The target is a DUF2314 domain-containing protein from Variovorax paradoxus, possibly a single domain of it. Its site is a surface of strands and adjoining loops, where hydrophobic side chains lie among acidic ones.

Target sequence: MHFELDDGEALHEEAPETFYIPPREQRANLQPGQLAKLVFRIEHDETVDVERMWVIVEEVTATGYVGSLNSQPVSTDELQIGALVPFGPEHIIQIYDDE

Starting nanobody (VHH): QVQLVETGGGLVQAGGSLRLSCVASGGLTLNYFAGWFRQAPGKERDFVAGITGVLGRTYYQDSVKGRFTISRDNAKNTVYLQMNSLKPEDTAVYYCKAISLTRYGPLGLLIVWGRGTLVTVSS

The predicted pose of the binder on its target:
């Protein structure tokens, strides 16, 4: 099983009137315990599935974040809730408002 | 009813210590995420320290590493922040945040903030 994260900034640039993402300063300033939605491109067998899934930020790193998967993928059992996912501000398509 | 309640704030001299406690109740657990945040006057709320996952990995903002220690007592449903070598810049309202699993609510999670406890560090 293999997955990649789609670049949400690139998706916005390709469709600016229909694909919206939070401002860069919000995406670059997450703290542990916040939730971000990412676009997973999951390759298994001869298919590729795209799933938008939430991660909980666990660590802020010099290059971005490490989060833990909070959604169970529907397309595979090989990626489980709690899996660690490195990601950057460019991968974030939504931030959960928990205030 | 679901609550997080912080205690232990107060006035302390620079170089002193305080221990904050945060008790979860009403079915809220601390085993998915529990953490401390702080907000100084005129500033946004900033992360201080957190315990994540069942394994209890800990994370600290750089400015508090070596001075603050987060710990969790699951039997008492309580998270602690031991704050040593306090500085005036640590002055803030400290908030507890918890995330627990539930089969209800958004994302299958219950996300709760405490009301806050004031810590004032005088020089």
């Amino acid at each position: 099983m293999h997955f990649e994260l789609d670049d949400g900034e690139a998706l916005h640039e390709e469709a600016p009137e229909t694909f919206y993402i939070p401002p860069r300063e919000q995406r670059a300033n997450l703290q542990p315990g916040q939730l971000a939605k990412l676009v997973f491109r999951i390759e298994h067998d001869e298919t590729v599935d795209v799933e938008r899934m939430w991660v909980i930020v666990e660590e802020v790193t010099a290059t971005g974040y490490v989060g833990s998967l909070n959604s169970q993928p529907v397309s595979t059992d090989e990626l489980q809730i709690g899996a660690l996912v490195p990601f950057g501000p460019e991968h974030i398509i939504q931030i959960y408002d928990d205030e | 009813q679901v609550q997080l309640v912080e205690t232990g704030g107060g006035l302390v001299q620079a170089g002193g210590s305080l221990r904050l406690s945060c008790v979860a109740s009403g079915g809220l657990t601390l085993n998915y995420f529990a953490g401390w945040f702080r907000q100084a006057p005129g500033k946004e709320r900033d992360f201080v320290a957190g315990i994540t996952g069942v394994l209890g990995r800990t994370y600290y903002q750089d400015s508090v590493k070596g001075r603050f220690t987060i710990s969790r007592d699951n039997a008492k449903n309580t998270v602690y922040l031991q704050m040593n070598s306090l500085k005036p810049e640590d002055t803030a309202v400290y908030y507890c945040k918890a995330i627990s699993l539930t089969r209800y609510g958004p994302l299958g999670l219950l996300i709760v903030w405490g009301r806050g406890t004031l810590v004032t560090v005088s020089s």

Numbering is sequential along each chain, not by an antibody scheme. Target residues are labelled as such, and all others are the binder's. Structures and effects alike are computed, with each effect judged from the predicted interface and nothing measured in a laboratory. Each round modifies the baseline, the best design so far, and its substitutions are dropped unless stated otherwise.

## Round 1: F33L, K97H

F33L replaces a CDR1 ring lying against target P32 and G33. In CDR3, K97H replaces a lysine that forms a salt bridge with target D98 and a hydrogen bond to the backbone of target G33. The variant ranks worse. It yields no reliable pose, though a shorter, mostly uncharged histidine would probably sacrifice the salt bridge.

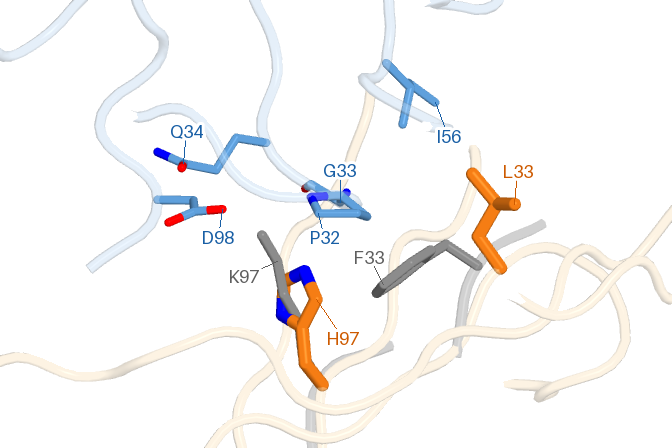
F33L and K97H laid onto the earlier pose, with old side chains gray, new ones orange, and target P32, G33 and D98 blue. The close-ups each come from a single predicted structure, whose polar contacts are dashed; the discussion ignores those that don't recur across predictions.

## Round 2: F33Y, L101A, L107D

F33Y adds a hydroxyl to the same ring. In CDR3, L101A shortens a leucine without a stable partner, and L107D replaces one touching target W54, N70 and Y96. The modelled interface improves, and all three substitutions enter the baseline. Y33 meets target G33 and I56, A101 meets target I81, and D107 has no consistent contact. The new packing may outweigh the loss of L107's contacts and of R45's salt bridge to target E99.

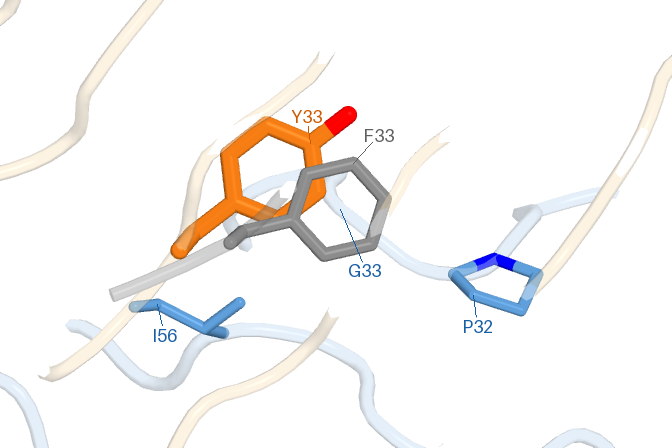
F33Y beside target P32, G33 and I56.

## Round 3: R57K

R57K exchanges a CDR2 arginine that forms a salt bridge with target E59. The variant is predicted to bind better and becomes the baseline. Lysine makes the same bridge, so the contacts do not explain the gain.

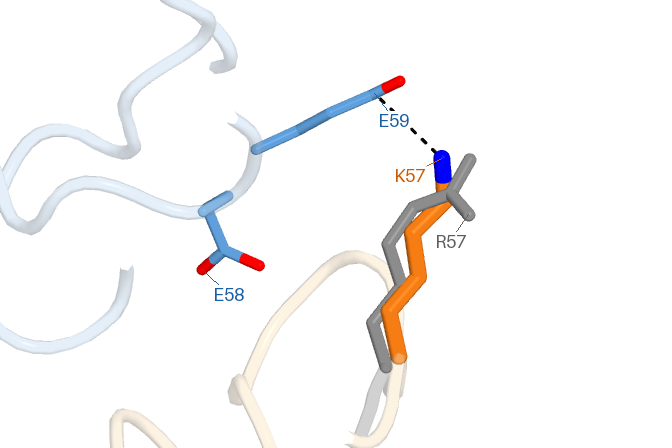
R57K with target E58 and E59.

## Round 4: Y59K, I99L

Y59K removes a CDR2 tyrosine that rests on target P32 and hydrogen-bonds to the backbone of target E58. I99L reshapes a CDR3 side chain against target L35 and I56. The predicted effect is strongly negative. The binder cannot be placed confidently, leaving disturbed packing at either position as a conjecture.

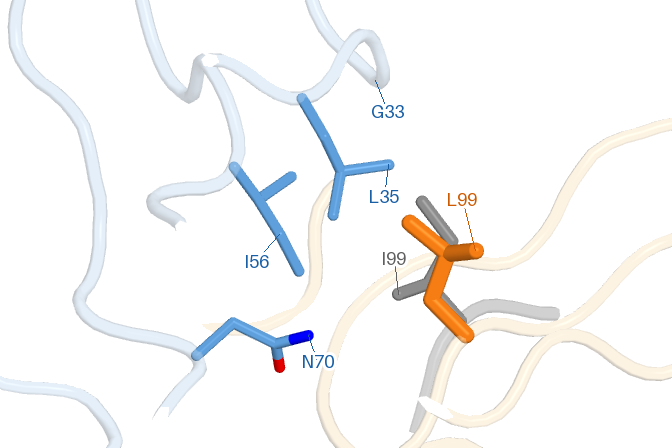
I99L near target L35 and I56.

## Round 5: L30G, L109V

L30G removes a CDR1 side chain with no regular contact, while L109V shortens a CDR3 leucine now lying on target L35, W54 and Y96. The pair ranks better and is carried forward. V109 retains target W54 and Y96, and I111 gains target D98, although K57's salt bridge disappears. These mixed changes offer no clear cause.

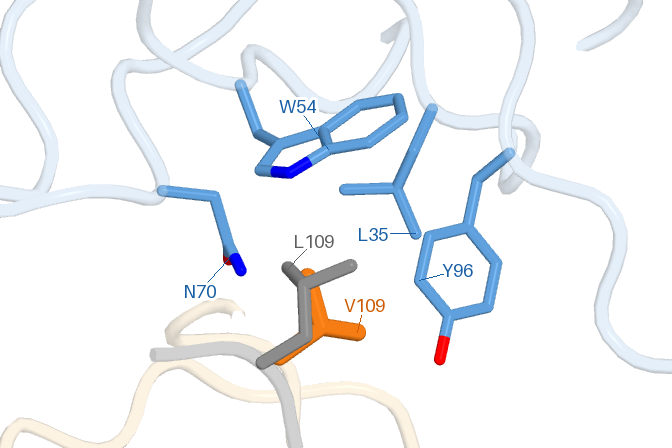
L109V with target L35, W54 and Y96.

## Round 6: S100D, D107G

In CDR3, S100D replaces a serine whose backbone hydrogen-bonds to target N70, and D107G removes an aspartate grazing target W54 and S71. The modelled interface deteriorates. D100 only brushes target N70, as G107 does target W54. The lost bond may be responsible, and glycine may also loosen the loop.

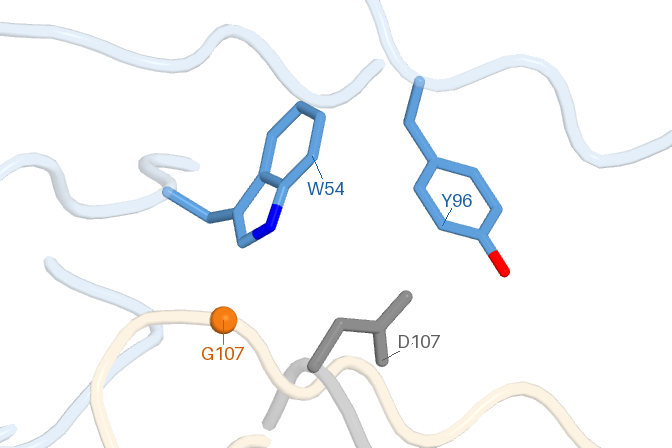
D107G near target W54 and Y96.

## Round 7: Y33M, A101L

Y33M replaces the ring on target G33 and I56, and A101L enlarges the alanine against target N70 and I81. This design ranks far worse. M33 keeps its partners and adds target P32, while L101 touches target I56 and I81. Since contacts remain, the cause is uncertain; a flexible methionine may fit less well than a flat ring.

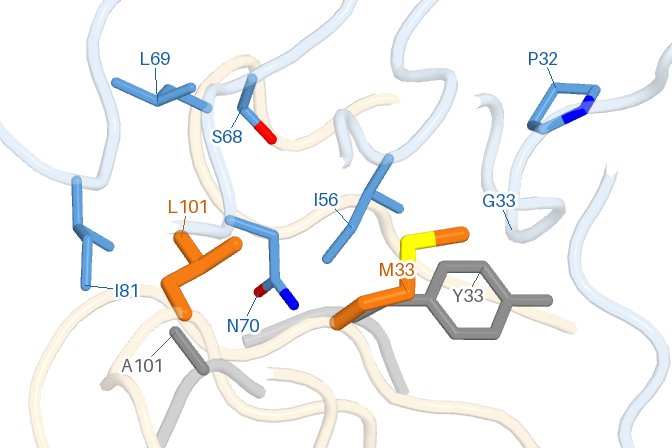
Y33M and A101L among target G33, I56, N70 and I81.

## Round 8: K97R, S100D

K97R alters the lysine paired with target D98, and S100D again replaces the serine bonded to target N70. Together they are predicted to be deleterious. R97 preserves the salt bridge, whereas D100 loses the backbone bond. The parallel with round 6 points to S100D, though neither round isolates it.

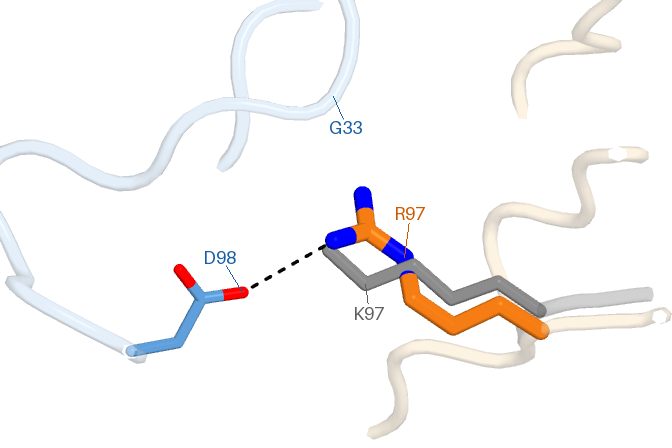
K97R beside target G33 and D98.

## Round 9: T52N, A101Y

T52N changes a CDR2 threonine that touches and hydrogen-bonds to target E58. A101Y puts a ring where alanine meets target N70 and I81. The combination is predicted to be neutral, and the baseline stays. Both positions keep their partners, but the binder shifts. V54 leaves target E58 and S68, while Y33 and Y59 gain contacts with target E58, perhaps in compensation.

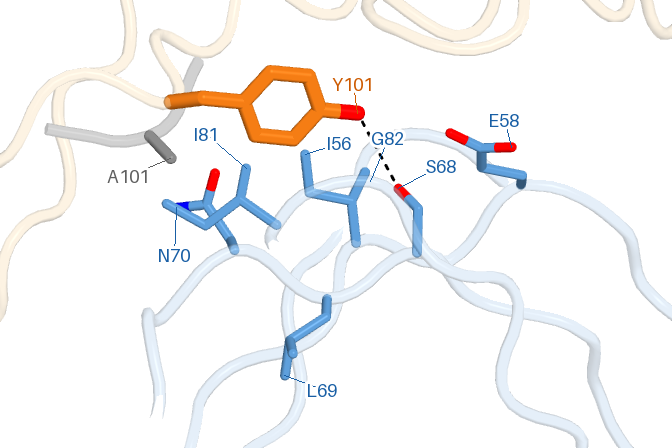
A101Y with target N70 and I81.

## Round 10: Y59K

Y59K, now alone, replaces the tyrosine resting on target P32. The variant is predicted to bind far worse. K59 merely grazes target Q31, I99 loses target I56, and S100 loses its bond to target N70. Aromatic rings stack well on proline, and this one may steady the wider interface.

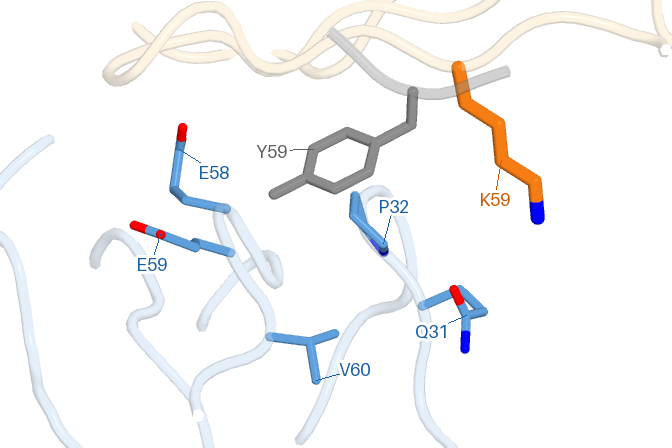
Y59K near target Q31, P32 and E58.

## Round 11: L55N

L55N replaces a CDR2 leucine that lies against target E58 and L84, with a backbone hydrogen bond to the former. The modelled interface deteriorates sharply. The pose moves, N55 only skims target G82 and L84, and T52 and V54 also lose their bonds to target E58. Leucine's nonpolar bulk probably holds this loop in bonding position.

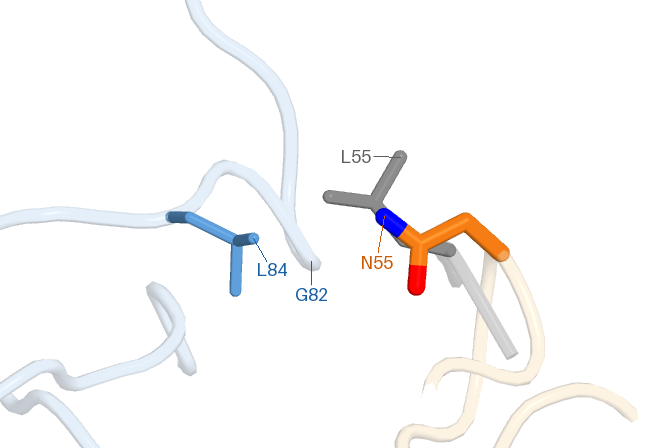
L55N with target G82 and L84, the old binder laid onto the new pose.

## Round 12: L55K, K97M

L55K replaces the same leucine on target E58 and L84, and K97M removes the charge facing target D98. The pair is predicted to be strongly deleterious. K55 keeps leucine's contacts and adds a salt bridge to target E59, but M97 disengages and S100 loses its backbone bond. K97M is the likelier cause, although it is not tested alone.

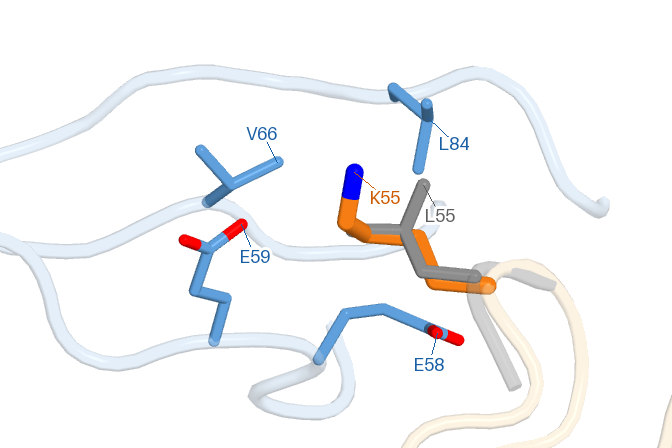
L55K among target E58, E59 and L84.

## Round 13: T102N, V109I

T102N changes a CDR3 residue with no persistent contact, and V109I enlarges the valine on target W54 and Y96. The predicted effect is positive, and both join the baseline. I109 also reaches target L35, K57 regains its bridge to target E59, and N102 remains free. Fuller coverage of the hydrophobic patch is a plausible reason.

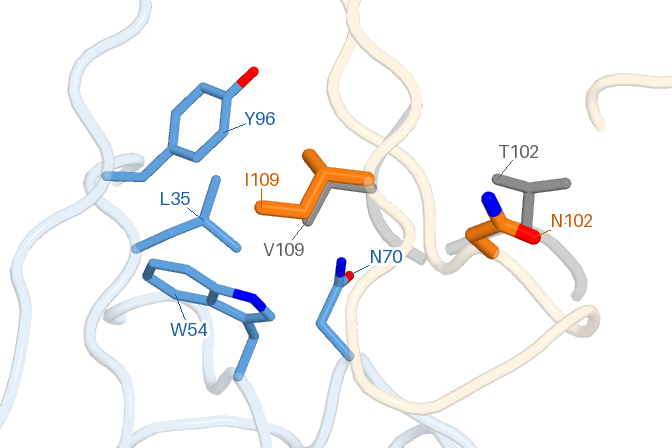
V109I and T102N with target L35, W54 and Y96.

## Round 14: S100H, D107L

S100H replaces the serine bonded to target N70, while D107L restores leucine where aspartate skims target K37, W54 and S71. The design ranks worse. H100 loses the bond, and L107 only brushes target W54 without recovering its starting contacts. Histidine, like aspartate, may disturb the backbone geometry that serine allows.

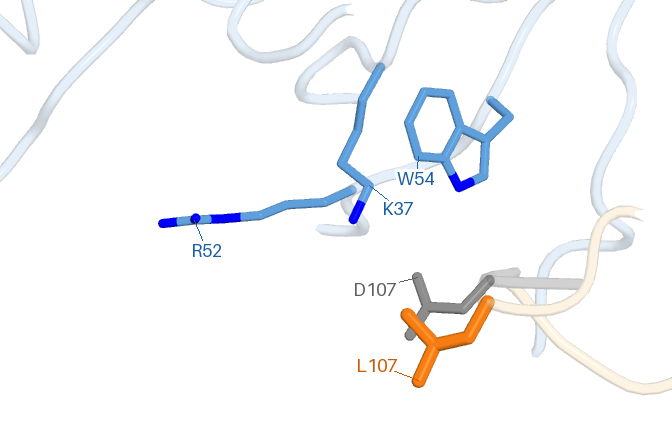
D107L near target K37, R52 and W54.

## Round 15: G53M, I109V

G53M adds a side chain to a CDR2 glycine lightly touching target E58, and I109V trims the isoleucine on target L35, W54 and Y96. The variant is predicted to bind much worse. Both positions keep their contacts, yet Y33 loses target I56, K57 its salt bridge and S100 its bond. Methionine may strain CDR2, with effects spreading outward.

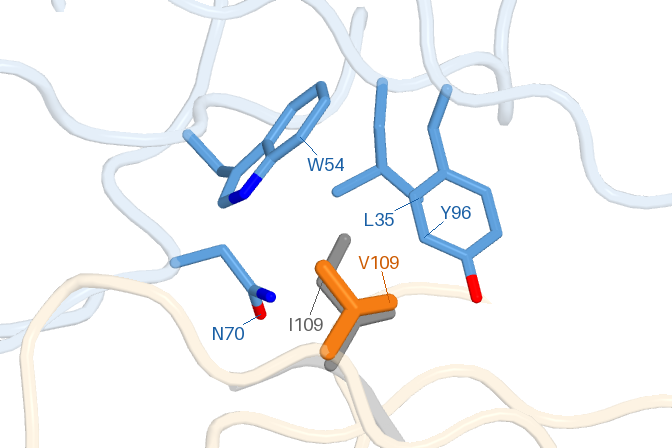
I109V beside target L35, W54 and Y96.

## Round 16: T52V, I109N

T52V removes the hydroxyl of the threonine bonded to target E58, and I109N makes the residue on target L35, W54 and Y96 polar. The predicted effect is large and negative. V52 touches target P32 and E58 without the bond, V54 loses packing, and N109 scarcely reaches target Y96. New backbone bonds from N102 to target N70 and Q72 apparently cannot compensate.

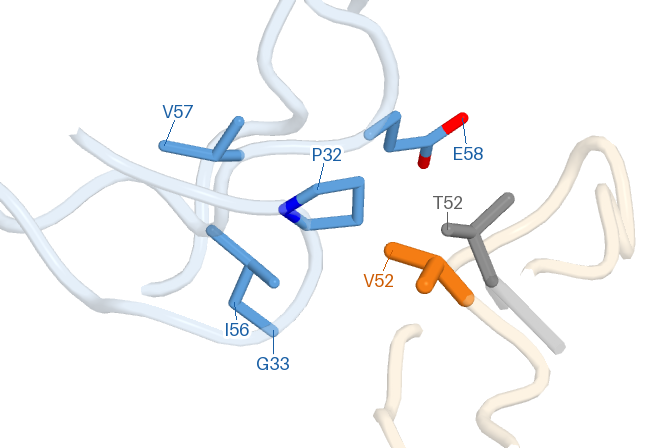
T52V with target P32 and E58.

## Round 17: Y59R, I99L

Y59R replaces the tyrosine contacting target P32 and the backbone of target E58, while I99L alters the isoleucine on target I56. The modelled interface deteriorates. R59 lies against target Q31 instead, whereas L99 keeps target I56 and adds target L35. Given round 10, losing the ring is the more probable cause.

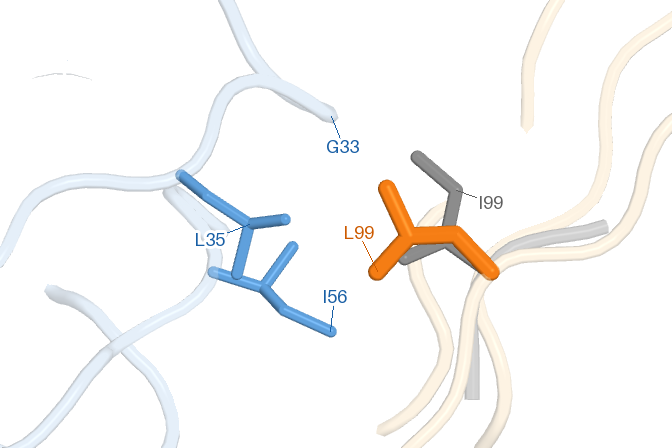
I99L beside target G33, L35 and I56.

## Round 18: G30D, Y32S, I109V

G30D and Y32S change CDR1 residues lacking stable contacts, and I109V again trims the side chain on target L35, W54 and Y96. The variant ranks worse. D30 and S32 stay unengaged and V109 keeps its partners, but Y33 loses target I56. Altered CDR1 shape or the smaller valine could be responsible.

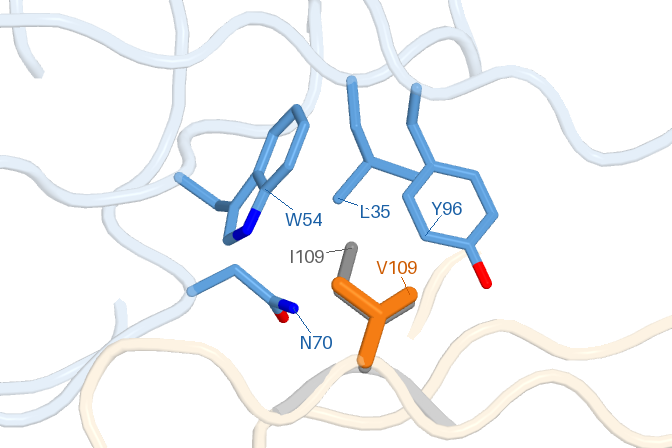
I109V among target L35, W54, N70 and Y96.

## The resulting design

The best design comes from round 13 and carries L30G, F33Y, R57K, L101A, T102N, L107D and L109I. It ranks far better than the start, with a confidently predicted interface.

Final sequence: QVQLVETGGGLVQAGGSLRLSCVASGGLTGNYYAGWFRQAPGKERDFVAGITGVLGKTYYQDSVKGRFTISRDNAKNTVYLQMNSLKPEDTAVYYCKAISANRYGPDGILIVWGRGTLVTVSS

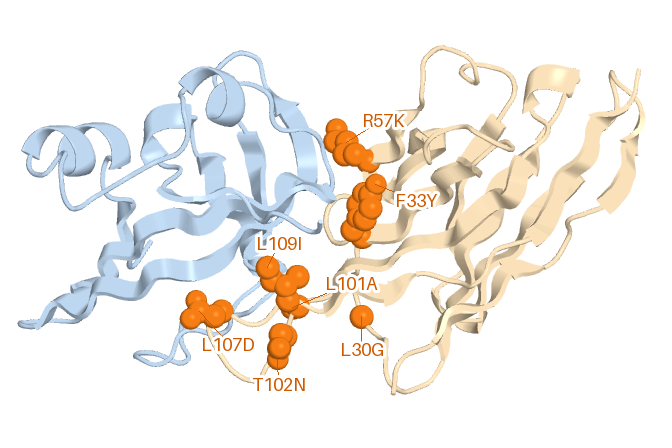
The final complex, target pale blue and binder pale orange, with side chains that differ from the start as orange spheres.

The predictions favor a binder that surrounds target E58 with CDR2 hydrogen bonds, from T52 and the backbones of V54 and L55, supported by L55 on target L84 and an aromatic Y59 on target P32. They also favor lysine at 57 for target E59 and a positive charge at 97 for target D98. The hydrophobic surface is covered by Y33 and I99 on target I56, A101 on target I81, I109 on target L35, W54 and Y96, and I111 on target Y96. Serine at 100 permits the backbone bond to target N70.

The clearest substitutions to avoid are Y59K and L55N, each strongly disfavored alone. Combined substitutions argue more tentatively against replacing Y33, G53 or S100, removing the charge at 97 or the hydrogen bond at 52, and making 109 polar.